Designing a minibinder against an SIS domain-containing protein

The site on this SIS domain-containing protein posed a familiar chemical problem. Its helical surface was rich in alanine, which offers a partner little to grip, and its larger hydrophobic side chains lay among charged ones. A binder had to cover the nonpolar surface while accommodating charges that are costly to strip of water. All structures and outcomes here were computed, and no statement about binding rests on an experiment.

The target sequence: MDDLLKRVQVTDGNGTAIPVDEGAAQAVARLLAVKAGPGKVMLVGNGGSAAIASHLQNDLGGGVGVRAMVFTGESSLTARANDFGYESVFERPVALWAEPGDLLVAISSSGKSENILRAARTARKKGCAVITFSGFRADNPLRALGDLNFYVPSGEYGYVESAHAVIGHFLTDAAMKPRVKPEASRD

The starting binder, 89 residues long: SDDDDDEKFNKKVIKELMKFIKKAIKKEGVKGKKAKEAEKVAKLIVEVVINIGSDYLLTALVKILKEFGVTKLKAEDVLEELEKIVEKN

Backbone model:
């Protein structure tokens, strides 16, 4: 686990490598920019990455205080898959809910999942910032779609998913203010 | 107590750094709703900067401010001002 986190690679929207700590700071700044305005964070992922997206949604809302959504409610997910195809299950709600100033967080261990790629492309068209989390192959297509791209150089689902979850916790912890003290003086 | 002194110090540093940033925003001609939004974003990021002490967050702040039309302010200028404020207090 620790060795994989040391090997995490971050690139910007032009594909330029940047230090991991700089990438984390940019992600935190984006989360805070969304919090300051009327926007929201949307998170998408499949399987274990859907679990990571849901966990981040909770930490963003409850901890950071930013509006965050996922689109994995079972009845609506199965209806979208049945009616429009599995490849569109995230693209469609992103198209409906995305507004300029929103952020999409797209999570895919392979970086090749069509439903995640479509969601990311749609978010870009709608004027959203996009942050990606990927792994497996260095040349995966998801890595080319974010303004900021966290890549874990491993072919193992367990390592990639664990690293993504740890990065997510780091970002939400860093973005979280100290617990608000009701009796604290505010000037 | 020591916690109260730390909170007062942090609040003073945040307030003074925000004065500098607000002046920079105004100097570059950014006005109205755009300026208010830029100041709000900057305040949230500055609050985290003071709590964590990350120079990378100052760079990220400046990059975000470019989206609001604040293009001349540099991370080095913000860092230098922060250092002056901390040394003064």
């Amino acid at each position: 686990m620790d060795d994989l986190l040391k090997r995490v690679q971050v690139t910007d929207g032009n594909g330029t490598a940047i230090p991991v700590d700089e990438g984390a700071a940019q992600a935190v700044a984006r989360l805070l920019a969304v919090k300051a305005g009327p926007g929201k964070v949307m998170l998408v992922g499949n399987g274990g990455s859907a679990a990571i997206a849901s966990h981040l949604q909770n930490d963003l809302g409850g901890g950071v205080g930013v509006r965050a959504m996922v689109f994995t409610g079972e009845s609506s997910l199965t209806a979208r898959a049945n009616d429009f195809g599995y490849e569109s299950v995230f693209e469609r709600p992103v198209a409906l809910w995305a507004e300029p100033g929103d952020l999409l967080v797209a999570i895919s261990s392979s970086g090749k999942s069509e439903n995640i790629l479509r969601a990311a492309r749609t978010a870009r068209k709608k004027g959203c910032a996009v942050i990606t989390f990927s792994g497996f192959r260095a040349d995966n297509p998801l890595r080319a779609l974010g303004d900021l791209n966290f890549y874990v150089p491993s072919g193992e689902y367990g390592y990639v998913e664990s690293a993504h979850a740890v990065i997510g916790h780091f970002l939400t912890d860093a973005a979280m203010k100290p617990r608000v003290k009701p009796e604290a003086s505010r000037d | 107590s020591d916690d109260d002194d730390d909170e007062k110090f942090n609040k003073k540093v945040i307030k003074e750094l925000m004065k500098f940033i607000k002046k920079a925003i105004k100097k570059e001609g950014v006005k109205g709703k755009k300026a208010k939004e830029a100041e709000k974003v900057a305040k949230l990021i500055v609050e985290v900067v003071i709590n964590i002490g990350s120079d990378y967050l100052l760079t990220a702040l400046v990059k975000i401010l470019k989206e609001f039309g604040v293009t001349k302010l540099k991370a080095e200028d913000v860092l230098e001002e922060l250092e002056k404020i901390v040394e003064k207090n």

The binder approached mainly with its second helix, which included positions 40 to 52, and its third, which included positions 56 to 67. Each trial made one or more swaps in the parent, meaning the best design so far, and was compared with it.

Trial 1 combined K11E/I45F/E47D. Binder Lys11 had no lasting contact with the target, Ile45 lay against target Ala29 and Leu32, and Glu47 formed a salt bridge with target Lys177. The predicted effect was strongly negative, and no reliable bound arrangement emerged. Phenylalanine may have crowded the interface, or the shorter aspartate may have fallen short of the lysine, but the swaps could not be judged separately.

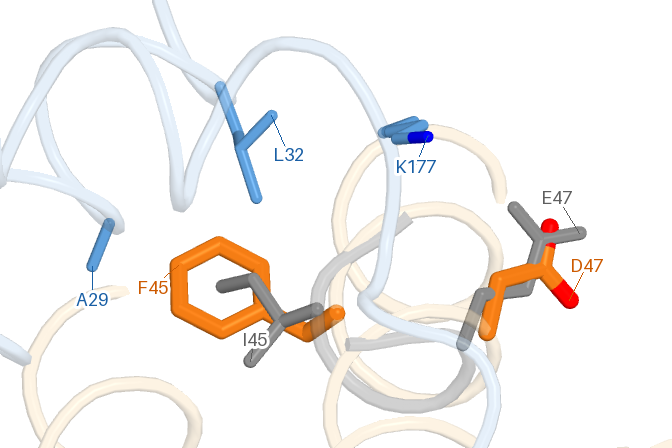
I45F and E47D are shown with target Ala29, Leu32 and Lys177, with old side chains gray, new ones orange and target residues blue. Dashes in these pictures mark polar contacts in a single prediction; the text goes by what most predictions agree on, which may be fewer bonds.

Trial 2 made the single swap Y56G, in a ring that rested against target Pro19, Asp21 and Glu22. It had a large negative predicted effect, leaving the binder's placement uncertain. Glycine both removes the ring's surface and tends to loosen a helix, and either loss could have been responsible.

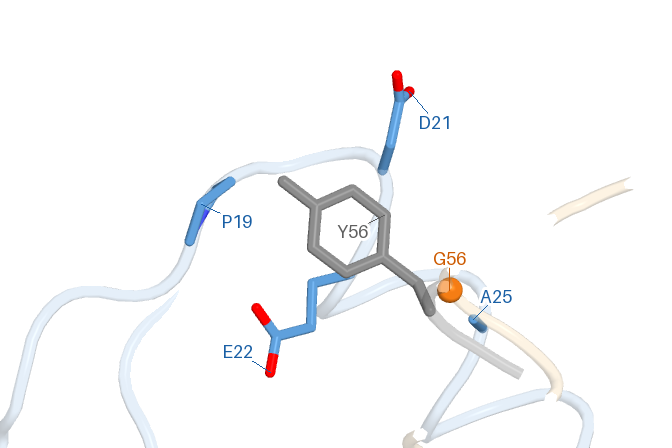
Y56G is shown with target Pro19, Asp21, Glu22 and Ala25.

In trial 3, K63A shortened a lysine that only grazed target Gln26. The prediction was sharply negative, again without a trustworthy complex. So faint a contact did not explain so large a loss.

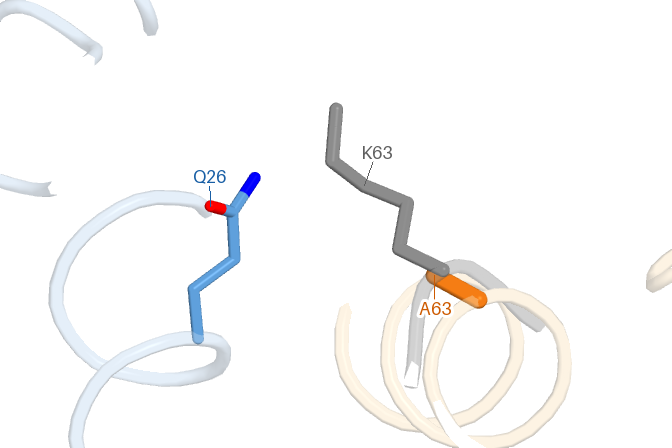
K63A is shown with target Gln26.

Trial 4 tested E7A in the first helix, where the glutamate brushed target Lys181. The predicted effect was essentially neutral, so the starting design remained the parent. Alanine made no regular contact and the binder shifted on the target, which suggested that this peripheral glutamate contributed little.

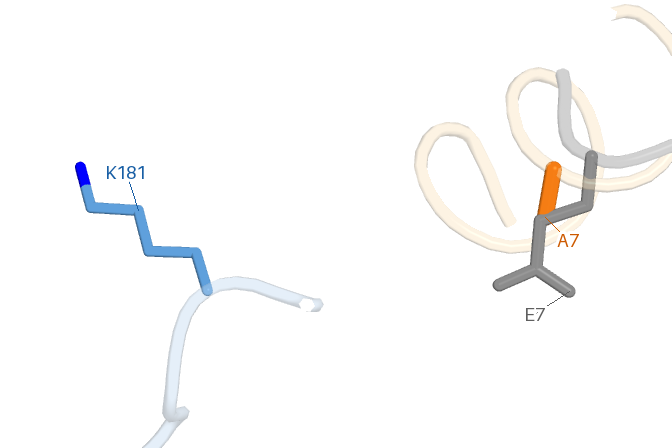
E7A is shown with target Lys181.

Trial 5 introduced L44E, replacing a leucine that touched target Leu32, Lys35 and Ala36. Here the predicted effect was positive, and the variant became the parent. Glu44 gave up Leu32 but stayed against Lys35 and Ala36 and formed a salt bridge with Lys35, while binder Leu57 gained contact with target Ala29. Glutamate probably suited this spot because its methylene groups could lie along the lysine while its carboxylate met the charged tip.

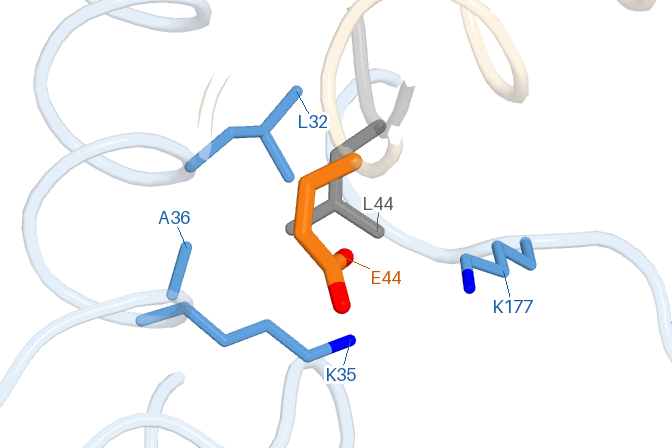
L44E is shown with target Leu32, Lys35, Ala36 and Lys177.

Trial 6 applied K40N/E44K/L57F. Binder Lys40 had hydrogen-bonded to the backbone of target Ala36, Glu44 had paired with target Lys35, and Leu57 had covered target Ala25, Val28 and Ala29. Together the swaps had a strongly negative predicted effect. Asn40 hardly reached Ala36, Lys44 put a positive charge beside Lys35, and Phe57 lost Ala29, although binder Ala60 and Lys63 gained contacts with target Ala25 and Gln26, respectively. Charge repulsion was a plausible cause, but the other swaps may have shared the blame.

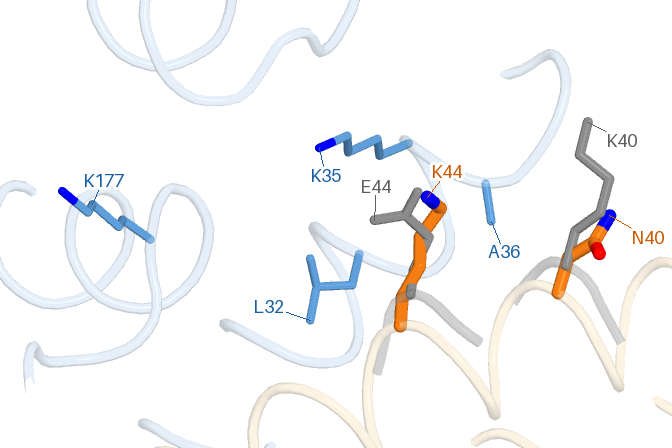
E44K and K40N are shown with target Leu32, Lys35, Ala36 and Lys177.

In trial 7, V48W enlarged a valine that sat against target Leu32. The computed result was markedly negative. Tryptophan reached target Val28, Leu32 and Ala174 and hydrogen-bonded to the Ala174 backbone. However, binder Glu44 lost target Ala36, and binder Leu57 lost target Val28 and Ala29. The bulky ring seemed to gain its own contacts by prying other side chains away.

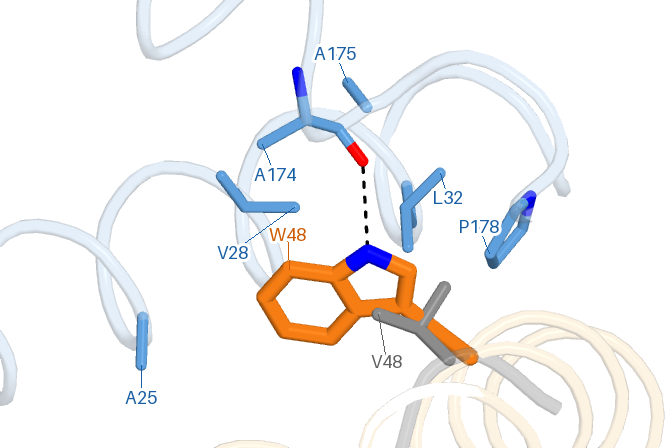
V48W is shown with target Ala25, Val28, Leu32, Ala174, Ala175 and Pro178.

Trial 8 brought together E44D/E47I/V48H, altering the glutamates paired with target Lys35 and Lys177 and the valine on target Leu32. Its predicted effect was heavily negative. Asp44 touched only Leu32 and Ile47 only target Pro178, so both salt bridges were gone, and binder Leu57 left target Ala29. His48 met target Leu32, Ala175, Lys177 and Pro178 and hydrogen-bonded to the backbone of Ala174 and Ala175. These gains apparently did not offset the losses, though histidine could itself have been harmful.

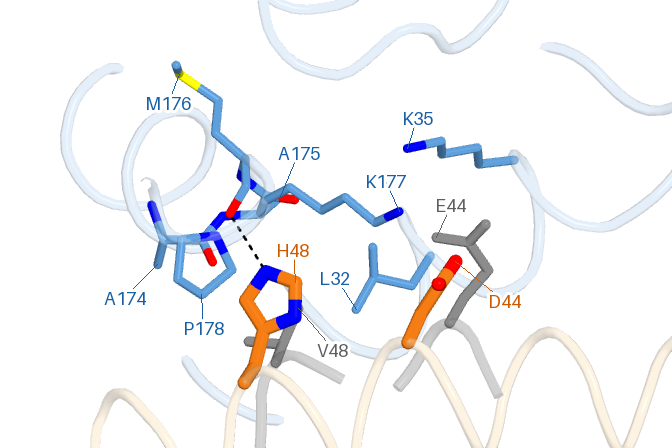
V48H and E44D are shown with target Leu32, Lys35 and the stretch from Ala174 to Pro178.

Trial 9 examined E47Q, removing the charge from the partner of target Lys177. The predicted effect was negligible, and the parent kept its glutamate. Gln47 hydrogen-bonded to the same lysine, suggesting that a polar group with the same reach could stand in for the salt bridge.

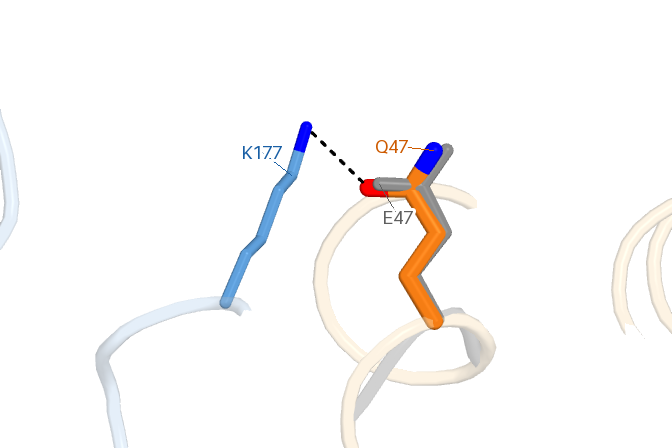
E47Q is shown with target Lys177.

Trial 10 joined E7L/E44I/I45V. In this parent, Glu7 had no persistent target contact, Glu44 met target Lys35 and Ala36, and Ile45 met target Ala29 and Leu32. A large negative effect was predicted, and the binder could not be placed reliably. Losing the charge pair while trimming a neighboring hydrophobic side chain may have weakened the second helix's hold.

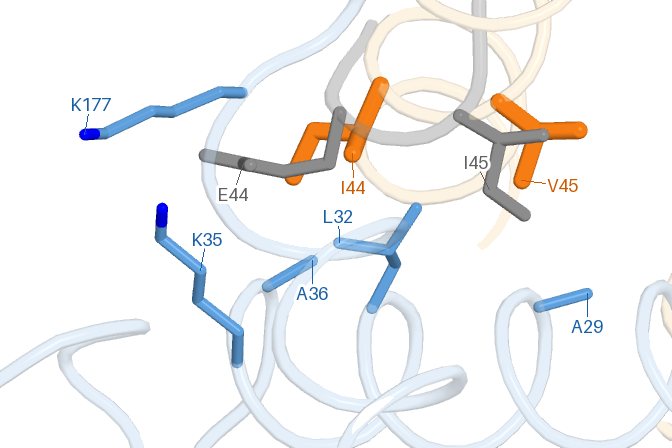
E44I and I45V are shown with target Ala29, Leu32, Lys35, Ala36 and Lys177.

The swaps in trial 11 were D3Q/E44D/K63S. Binder Asp3 and Lys63 skimmed target Lys181 and Gln26, respectively, while Glu44 bridged to target Lys35. The prediction came out strongly negative. Gln3 and Ser63 made no lasting contact, and Asp44 again touched Leu32 without bridging to Lys35. Binder Val48 also lost target Leu32, and Leu57 lost target Ala29. Aspartate may have been too short for the bridge, but shortening Lys63 had already proved costly in trial 3.

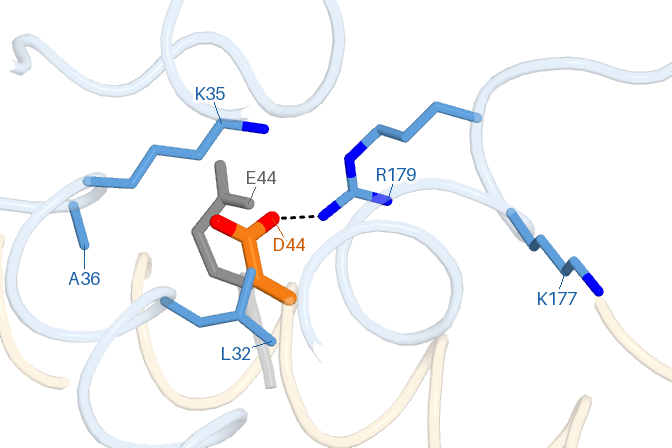
E44D is shown with target Leu32, Lys35, Ala36, Lys177 and Arg179.

Trial 12 used E44W/E47L/V48I, changing the partners of target Lys35, Lys177 and Leu32, respectively. The combination was strongly negative in the prediction and yielded no dependable complex. A likely reading was that the more hydrophobic surface left both lysines without polar partners, although added bulk could also have interfered.

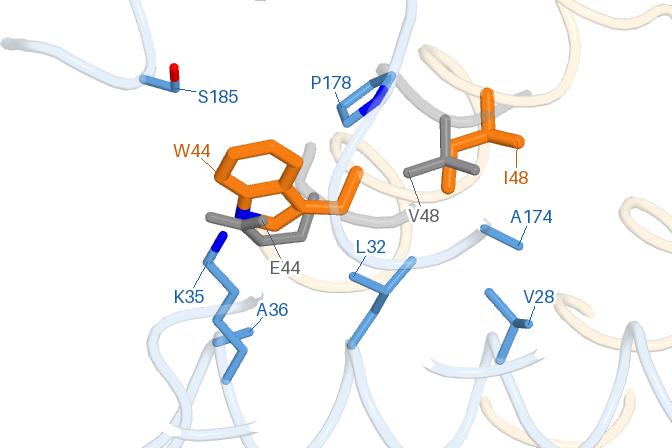
E44W and V48I are shown with target Val28, Leu32, Lys35, Ala36, Ala174 and Pro178.

In trial 13, E67Q neutralized the glutamate that formed a salt bridge with target Arg30. The predicted effect was large and negative. Gln67 kept no regular contact with the target. Because glutamine is nearly the same size as glutamate, the charge itself appeared to matter here, unlike at position 47.

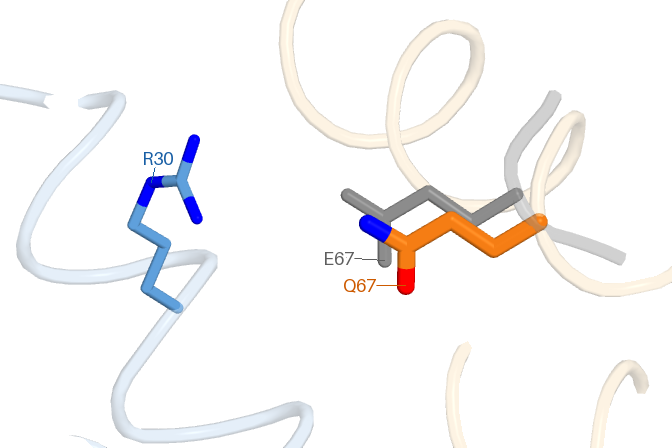
E67Q is shown with target Arg30.

Trial 14 combined E37L/N51Y/I52S. Binder Asn51 lay against target Pro178, while neither Glu37 nor Ile52 held a consistent contact in this parent. The swaps had a positive predicted effect and were all carried forward. Tyr51 stayed on Pro178, Leu37 lightly touched target Ala36, Gly37 and Pro38, and Ser52 remained out of contact. Binder Glu44 also gained target Leu32, and Lys63 settled against target Gln26. Aromatic rings often stack well on proline, so tyrosine may have helped, but its contribution was never isolated.

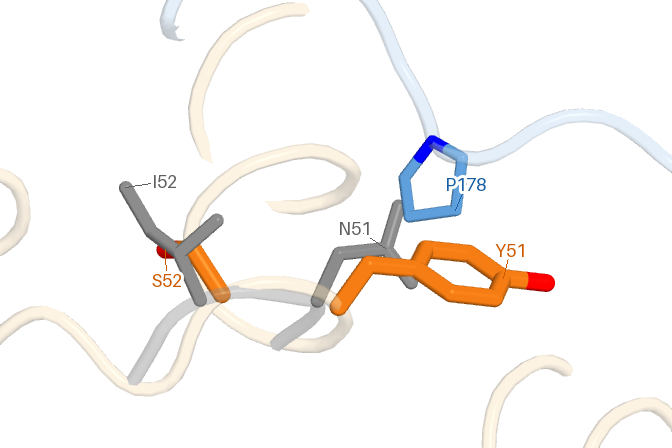
N51Y and I52S are shown with target Pro178.

Trial 15 made I45V/L57N/K63Q. Binder Ile45 touched target Ala29 and Leu32, Leu57 touched target Val28 and Ala29, and Lys63 touched target Gln26. The predicted effect was steeply negative. Val45 kept its partners, but Asn57 disengaged and Gln63 only grazed Gln26. Binder Ala60 gained target Ala25, while binder Val41, Glu47 and Tyr56 lost contact with target Ala36, Lys177 and Glu22, respectively. A polar amide facing a hydrophobic patch was one likely cause, alongside the replacement of Lys63.

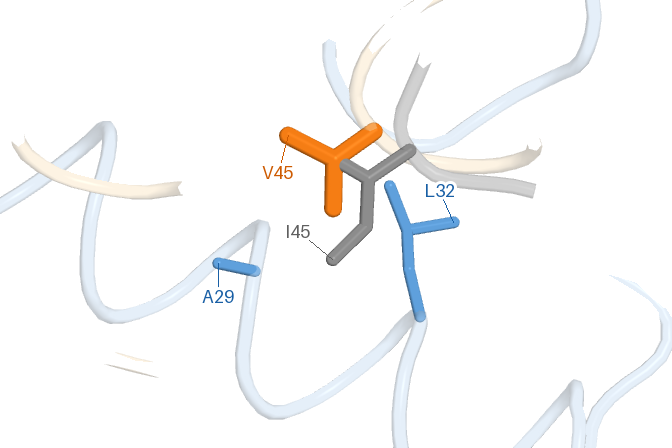
I45V is shown with target Ala29 and Leu32.

The best design overall came from trial 14 and carried E37L/L44E/N51Y/I52S. Its interface was modelled with confidence, and its predicted binding was far better than that of the start.

The final sequence: SDDDDDEKFNKKVIKELMKFIKKAIKKEGVKGKKAKLAEKVAKEIVEVVIYSGSDYLLTALVKILKEFGVTKLKAEDVLEELEKIVEKN

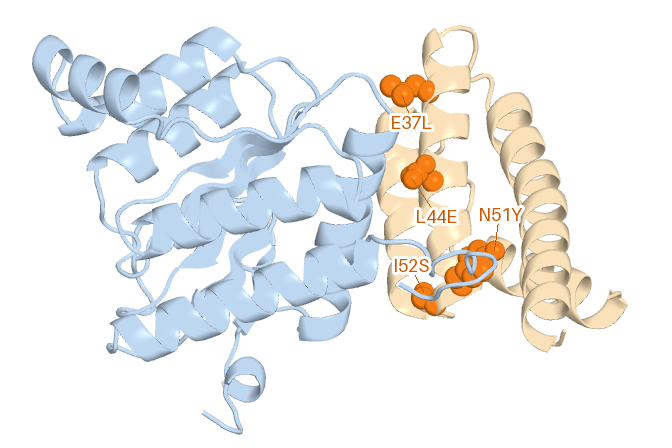
The whole final complex is shown with the target pale blue, the binder pale orange and the side chains that differ from the start as orange spheres.

For this target, the predictions favored a compact hydrophobic center with polar partners around it. Binder Val41, Ile45, Val48, Leu57 and Ile64 supplied modest aliphatic side chains over target Val28, Ala29, Leu32, Ala33 and Ala36. Around them, the preferred design had glutamate at 44 for target Lys35, a negative charge at 67 for target Arg30, and glutamate or glutamine at 47 for target Lys177. It retained Tyr56 against target Asp21 and Glu22, and Lys63 beside target Gln26. Tyr51 on target Pro178 was favored only as part of a group of swaps.

The predictions argued against tryptophan at binder position 48, removing the ring at 56, shortening 63 and neutralizing 67. Less certainly, because they came with other swaps, they disfavored short, positive or hydrophobic replacements for Glu44 and a polar residue at 57. Extra contacts at one position were not favored when they came with losses across the rest of the interface.